Side-chain replacements in a minibinder for a Streptomyces phosphopantetheine binding protein

A tryptophan sits on a helix of the phosphopantetheine binding protein from Streptomyces, among leucine, isoleucine and valine side chains bordered by serines and charged residues. This surface was the target of a 63-residue helical minibinder. All structures and effects on binding described here were computed, and none was measured in an experiment.

Target sequence: MSPHGSHRRDACDLLVADLVVQALAEQGLPAPDAGELVGNTELRSLDLALLGLSSLDWIALASRIEDAIGTEIPDRVLVRAESRCVAGWGEAVFAARTAHENEKTHGRKGWEE

Starting binder: SDEETDRLIQRAYEILKRRSDPDSEAGREMIKSFEEFMERYKRGEGDPNEALFEMLEYLDSLL

This is the structural model for those sequences.
């Protein structure tokens, strides 16, 4: 059973950060440490565009994230600049994974009550 | 790759169609502009990053 969410949310933030670092490296751009992107308050809220990624890059990142988690993330994290950051995408991934896991648990079996 | 870029452009178009304001001239103009980009792109022309940036800025303005 999951704890109260803090550890699982950190894992979602780290998933996003790892993929951001990978995308920066693929573009030949400076890439901070993934742990720093998660742990540094200013970096985790920094618009991905200010790290140097293009619109095509962060739409591709969204696809990679969705492949990794097996479900879609909301379009707002692609379009809203204030949410287009490690923290905002981490929140969206956490919410999407939580909802996806609840659907599998509440499907037809494995459910008590 | 060209195949991955094609998929990303189609996804962007679907987001635009779903989220644009069809009752506004700005929304209609943005859809038309993106469709014109898609036609140019079939001919090997246009810059996907420019088209996507414009689309995303328009959509952000609605939020």
């Amino acid at each position: 059973m999951s704890p109260h969410g803090s550890h699982r949310r950190d894992a979602c933030d780290l998933l996003v950060a790892d993929l951001v670092v990978q995308a920066l490296a693929e573009q030949g751009l400076p890439a901070p440490d993934a742990g720093e992107l998660v742990g540094n308050t200013e970096l985790r809220s920094l618009d991905l565009a200010l790290l140097g990624l293009s619109s095509l890059d962060w739409i591709a990142l969204a696809s990679r994230i969705e492949d990794a988690i097996g479900t879609e993330i909301p379009d707002r994290v692609l379009v809203r600049a204030e949410s287009r950051c490690v923290a905002g995408w981490g929140e969206a991934v956490f919410a999407a994974r939580t909802a996806h896991e609840n659907e599998k648990t509440h499907g037809r079996k494995g459910w008590e009550e | 790759s060209d195949e991955e870029t094609d998929r990303l452009i189609q996804r962007a178009y679907e987001i635009l169609k779903r989220r644009s304001d069809p009752d506004s001239e700005a929304g209609r103009e943005m859809i038309k502009s993106f469709e014109e980009f898609m036609e140019r792109y079939k001919r090997g022309e246009g810059d996907p990053n420019e088209a996507l940036f414009e689309m995303l800025e328009y959509l952000d303005s609605l939020l």

In the starting model, the binder's first helix laid Leu8 against target Leu56, Ile59 and Ala60 and paired its arginines with target Glu66 and Asp75. Its third helix ran from target Ser54, past Trp58, to Val79. Each round modified the best design so far, and replacements were carried forward only if they improved on it.

When L63Q was engineered into the binder in round 1, the target was predicted to find it an unchanged partner. The binder's terminal Leu63 had rested on target Val79 and Arg80, whereas glutamine found no lasting contact. That packing apparently contributed little, and the starting design stood.

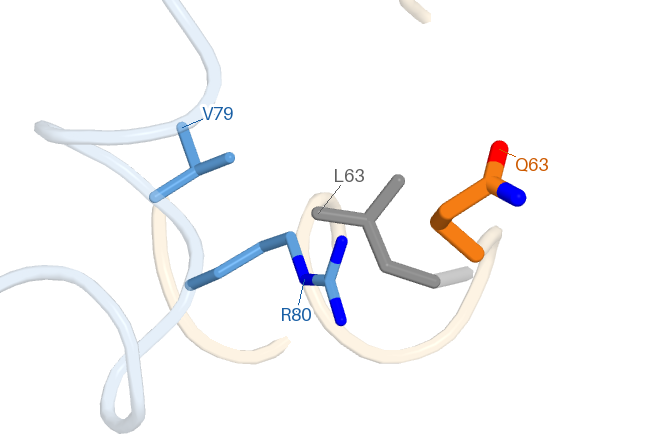
L63Q near target Val79 and Arg80, with the old side chain gray, the new one orange and target residues blue. Throughout, dashed lines are the polar contacts of just the one model drawn; only those that persist from model to model count as bonds in the text.

In the R19V variant of round 2, the modelled bond with the target was about as strong as before. Valine, on the first helix, still touched target Asp75 but gave up the arginine's salt bridge. Small gains elsewhere, including a hydrogen bond from binder Asn49 to the backbone of target Ser55, may have compensated.

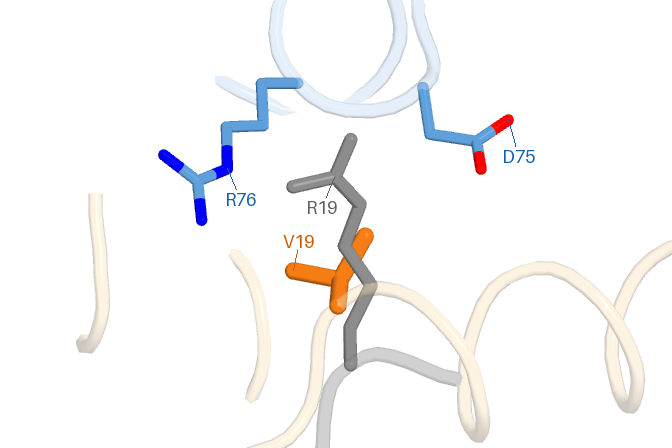
R19V beside target Asp75 and Arg76.

Round 3 modified the binder through D60N, and its computed affinity held steady. Binder Asp60, on the third helix, had hydrogen-bonded to the backbone of target Ala81 while lying near the like-charged Glu82. Asparagine leaned on target Val79 instead, so relief from repulsion may have balanced the lost bond.

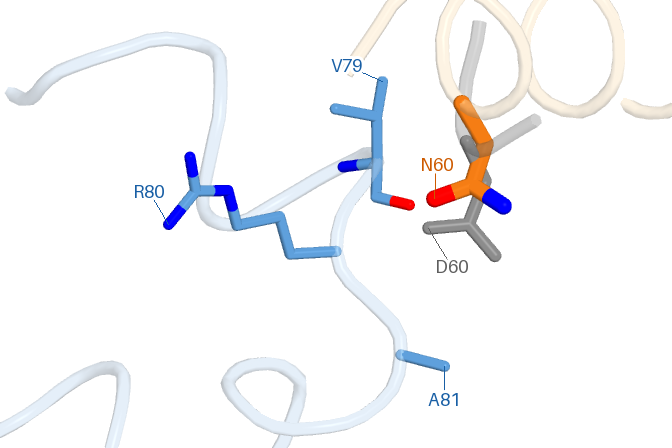
D60N with target Val79, Arg80 and Ala81.

With R18W+L52E built in for round 4, the binder was predicted to be a looser partner. Its Arg18 had formed a salt bridge with target Asp75, and its Leu52 had nestled against target Ser55, Leu56 and Ile59. The variant could not be placed reliably. Burying a carboxylate among nonpolar groups is costly, but the lost charge pair could also have mattered.

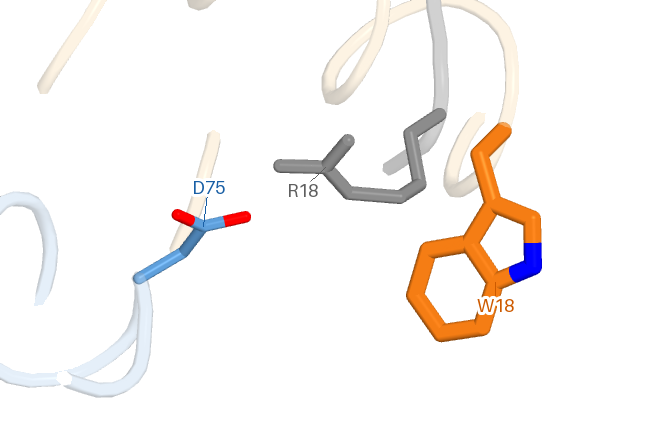
R18W near target Asp75, with the variant laid onto the earlier design's pose.

In round 5, the N49K+L56I variant had a predicted bond about as strong as that of the best design so far. Binder Asn49 had hydrogen-bonded to target Ser54 and the backbone of target Leu56. Lysine lay against both and bonded to target Ser55 through its own backbone. Binder Ile56 kept the leucine's contact with target Trp58 but lost Val79. Neither replacement was retained.

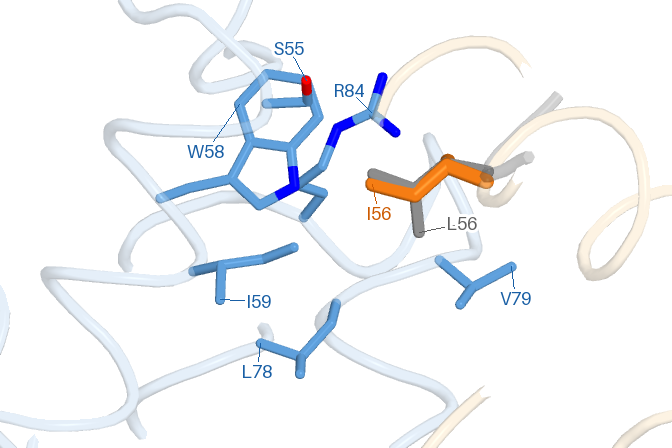
L56I among target Ser55, Trp58, Ile59, Leu78, Val79 and Arg84.

It was through L56R+D60Y that the binder was modified in round 6, and its expected affinity fell. No dependable bound arrangement emerged. Arginine put a charge where leucine had met target Trp58 and Val79, a plausible mismatch, although its effect could not be separated from that of the bulky tyrosine.

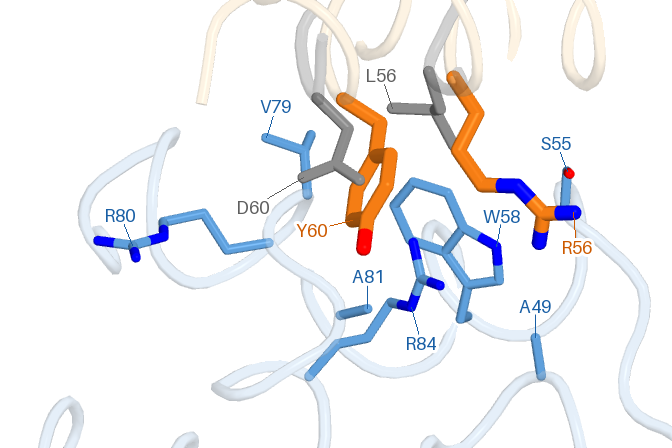
L56R+D60Y with target Ala49, Ser55, Trp58, Val79, Arg80, Ala81 and Arg84.

Given N49D+F53H in round 7, the binder was modelled as an essentially unchanged partner. Aspartate, similar in shape to asparagine, preserved the hydrogen bond to target Ser54, though not that to the backbone of target Leu56. Histidine, like the phenylalanine before it, only grazed target Ser55.

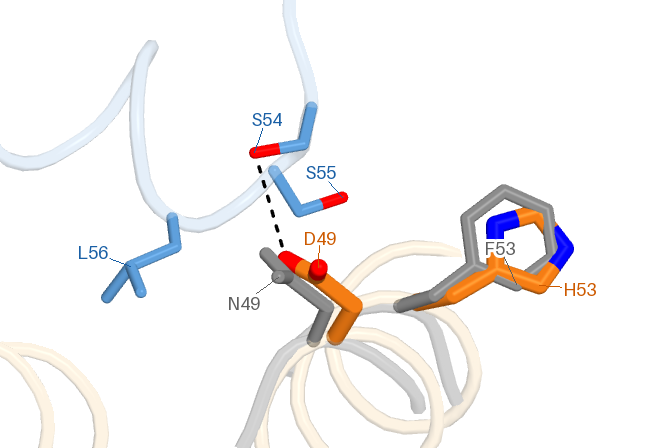
N49D+F53H beside target Ser54, Ser55 and Leu56.

In the N49Y variant of round 8, the computed bond was weaker. The binder's position became uncertain, leaving no clear successor to the asparagine's hydrogen bonds at target Ser54 and Leu56. Since aspartate and flexible lysine had been tolerated in paired replacements, a rigid ring was probably harder to accommodate here.

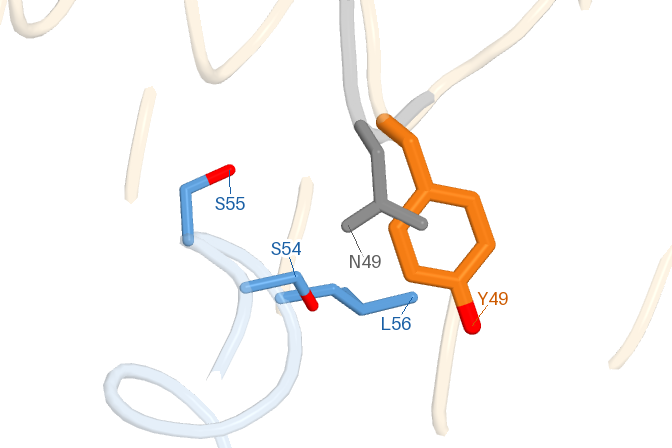
N49Y beside target Ser54, Ser55 and Leu56.

Round 9 altered the binder through L56F, and its predicted affinity rose sharply. From the third helix, leucine had reached target Trp58 and Val79. Phenylalanine kept these contacts and extended to target Ser55, Ile59 and Leu78, while binder Pro48 and Asn49 settled against target Leu56. The broad ring seemed to cover a hydrophobic patch that leucine had only partly occupied. This variant became the best design so far.

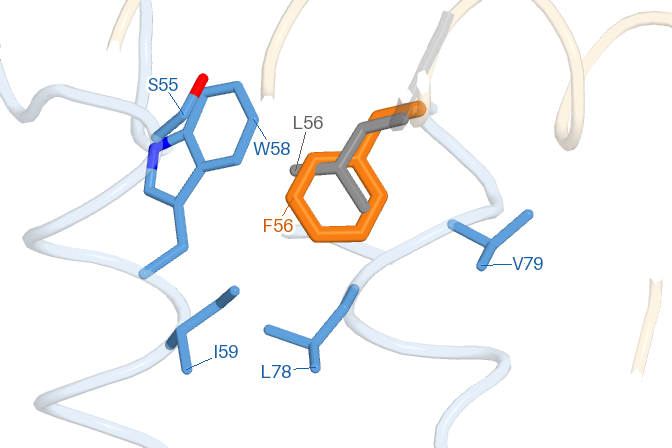
L56F among target Ser55, Trp58, Ile59, Leu78 and Val79.

When R11K was introduced in round 10, the target was expected to find the binder a looser partner. Lysine, on the first helix, maintained the salt bridge with target Glu66 and the contact with Ile59, but lost the hydrogen bond to Ser63. Some third-helix packing also disappeared. Arginine's branched tip may have served both polar partners more easily in this setting.

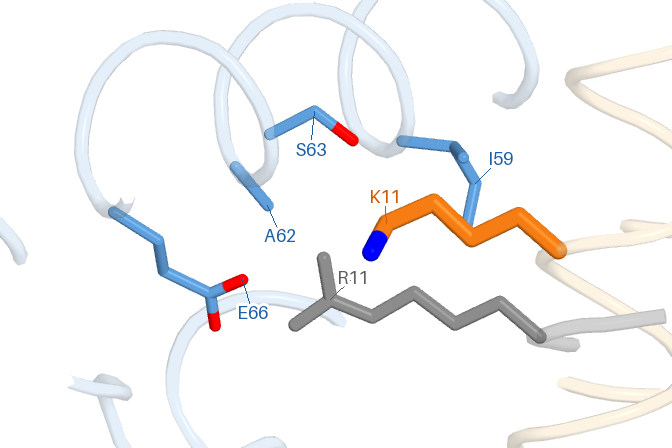
R11K with target Ile59, Ala62, Ser63 and Glu66.

In the F56Q variant of round 11, the modelled bond was far weaker than in the best design so far. Without the ring that had spanned target Trp58, Ile59, Leu78 and Val79, the binder had no convincing placement. A polar amide presumably gained too little on this surface to repay the cost of shedding water.

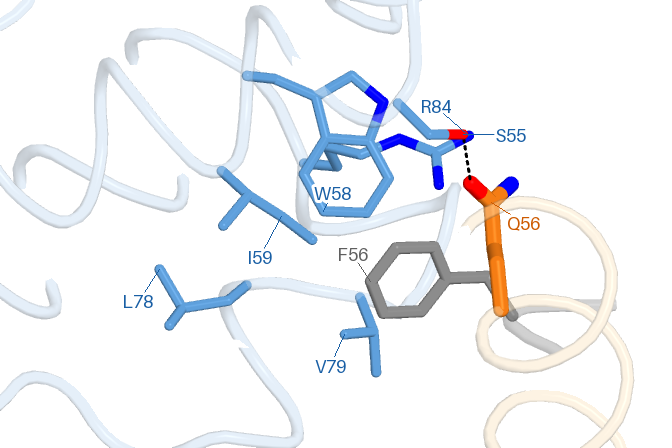
F56Q among target Ser55, Trp58, Ile59, Leu78, Val79 and Arg84.

Round 12 changed the binder through P48V+D60Y, and its computed affinity fell steeply. Valine touched target Leu56 as proline had. Where aspartate had only brushed the surface, tyrosine lay against target Val79 and Arg84 and hydrogen-bonded to Arg84 and the Leu78 backbone. However, binder Arg11 and Asn49 lost hydrogen bonds, suggesting that local gains came at the expense of the wider fit. Neither replacement was tested alone.

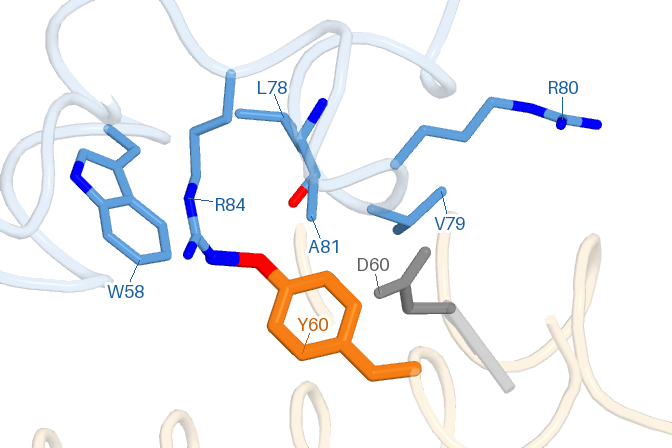
D60Y with target Trp58, Leu78, Val79, Arg80, Ala81 and Arg84.

Carrying N49L+F56T in round 13, the binder was predicted to be a much looser partner. Leucine could not reproduce the asparagine's side-chain hydrogen bonds near target Ser54, and threonine offered little of the ring's surface toward target Trp58. Either loss, or both, might explain why no trustworthy complex was obtained.

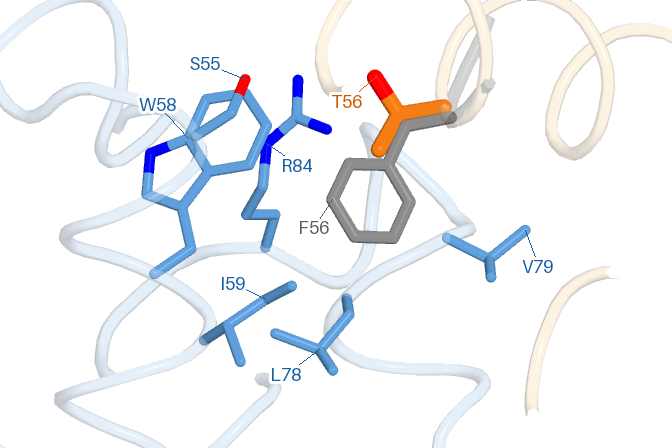
F56T among target Ser55, Trp58, Ile59, Leu78, Val79 and Arg84, with the variant laid onto the earlier design's pose.

In the I15H+R19S variant of round 14, the expected bond was far weaker. Histidine added a hydrogen bond to target Asp75, which isoleucine had simply touched, but serine lost the arginine's salt bridge to that residue and made no stable contact. Because R19V had removed the same bridge harmlessly in the starting design, these contacts did not fully explain the decline.

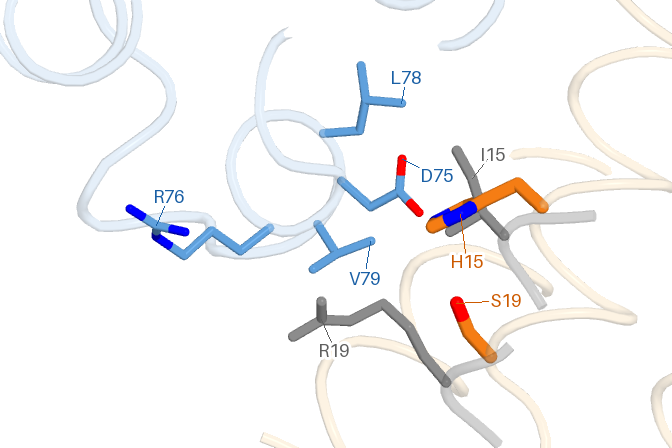
I15H+R19S with target Asp75, Arg76, Leu78 and Val79.

It was through R11K+L63Q that the binder was modified in round 15, and its predicted affinity rose greatly. Binder Lys11 again kept the salt bridge to target Glu66 and lost the bond to Ser63. Binder Gln63 touched target Arg80, as leucine had, and also hydrogen-bonded to the backbones of Val79 and Ala81. Nearby, binder Asp60 gained a salt bridge with target Arg84.

Both replacements were carried forward. Only the glutamine distinguished this variant from that of round 10, so it helped alongside Lys11 and Phe56, despite having done nothing for the starting binder. The altered interface may have brought its amide within reach of the target backbone.

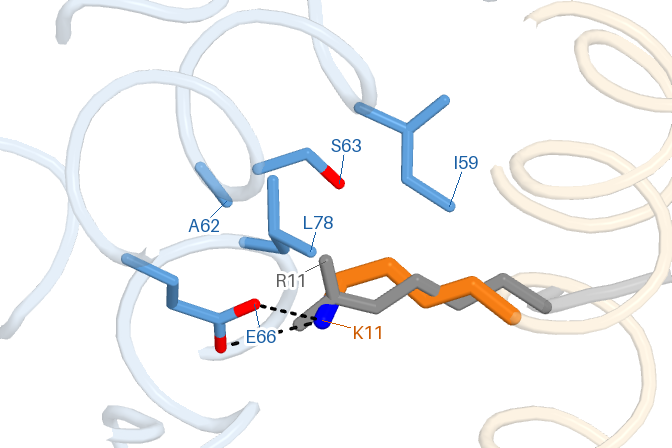
R11K with target Ile59, Ala62, Ser63, Glu66 and Leu78.

With R19Y engineered in for round 16, the target was predicted to find the binder much the same partner. Tyrosine exchanged the salt bridge with target Asp75 for a hydrogen bond, spread onto Arg76 and Arg80, and bonded to the Arg76 backbone. The broader contact perhaps only repaid the lost charge pair, and binder Arg19 stayed.

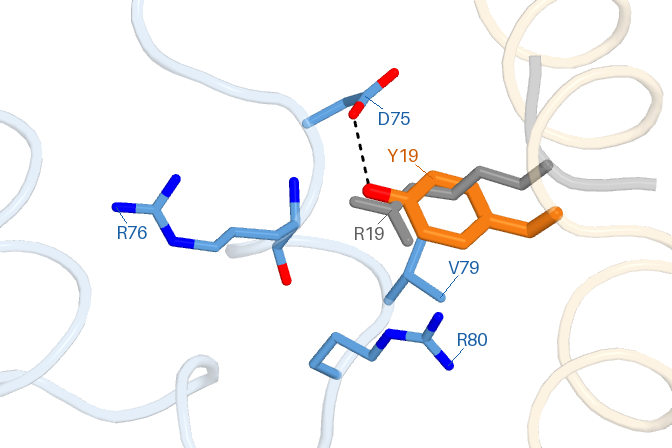
R19Y with target Asp75, Arg76, Val79 and Arg80.

In the A12Y+Q63I variant of round 17, the computed bond was weaker than in the best design so far. Tyrosine, on the first helix, pressed against target Ile59, which alanine had scarcely reached. Isoleucine made no persistent contact, and forfeiting the glutamine's bonds to the backbones of target Val79 and Ala81 was a plausible, though unisolated, cause.

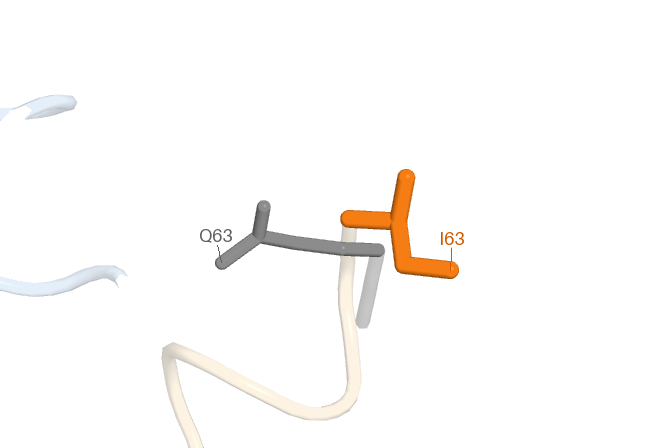
Q63I with the old binder laid onto the new pose and no target residue near enough to be drawn.

Round 18 modified the binder through A12Y+I15K, and its modelled affinity rose. Binder Tyr12 lay on target Ile59 and Ser63 and hydrogen-bonded to Glu66. Where isoleucine had merely touched target Asp75, lysine formed salt bridges with both Asp75 and Glu72. The binder shifted, pairing its Glu4 with target Arg64 and its Lys11 with target Ser63 and Asp67, while its Arg18 left target Asp75. A closer match to this acidic stretch probably helped, although neither replacement could be credited alone. Both were kept.

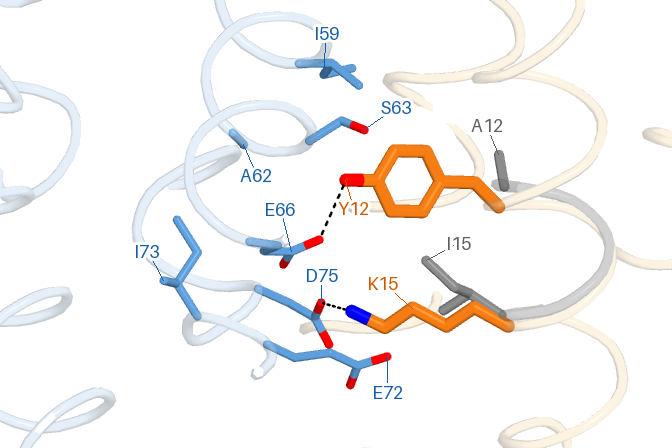
A12Y+I15K with target Ile59, Ala62, Ser63, Glu66, Glu72, Ile73 and Asp75, the old binder laid onto the new pose.

The best design overall carried R11K+A12Y+I15K+L56F+L63Q. Its interface was modelled with confidence, and its predicted binding was far better than that of the start.

Final binder: SDEETDRLIQKYYEKLKRRSDPDSEAGREMIKSFEEFMERYKRGEGDPNEALFEMFEYLDSLQ

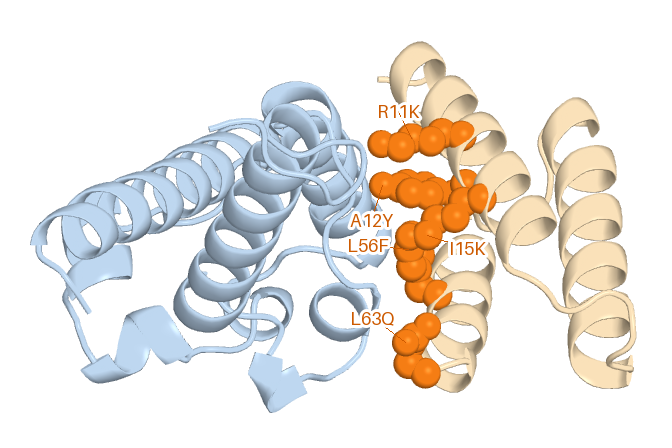
The whole final complex, with the target pale blue, the binder pale orange and side chains that differ from the start as orange spheres.

The predictions favored, most clearly, a large nonpolar ring at binder position 56. In the final model, binder Phe56 met target Ile59, Asp75 and Leu78, while binder Phe53 covered target Ser55, Trp58 and Val79. A compact polar residue suited binder position 49, beside target Ser54 and Ser55. Glutamine was favored at binder position 63 when it could reach the target backbone, although those bonds were absent from the shifted final model.

Along the binder's first helix, the predictions favored positive side chains at 11, 15, 18 and 19, facing target Glu66, Asp67, Glu72 and Asp75, with tyrosine at binder position 12 accompanying lysine at 15. Position 19 also accepted valine or tyrosine, and lysine at 11 succeeded only in combination. The predictions disfavored polar or charged residues at binder position 56 and tyrosine at 49, and, on the less certain evidence of paired replacements, glutamate at 52 and tyrosine at 60.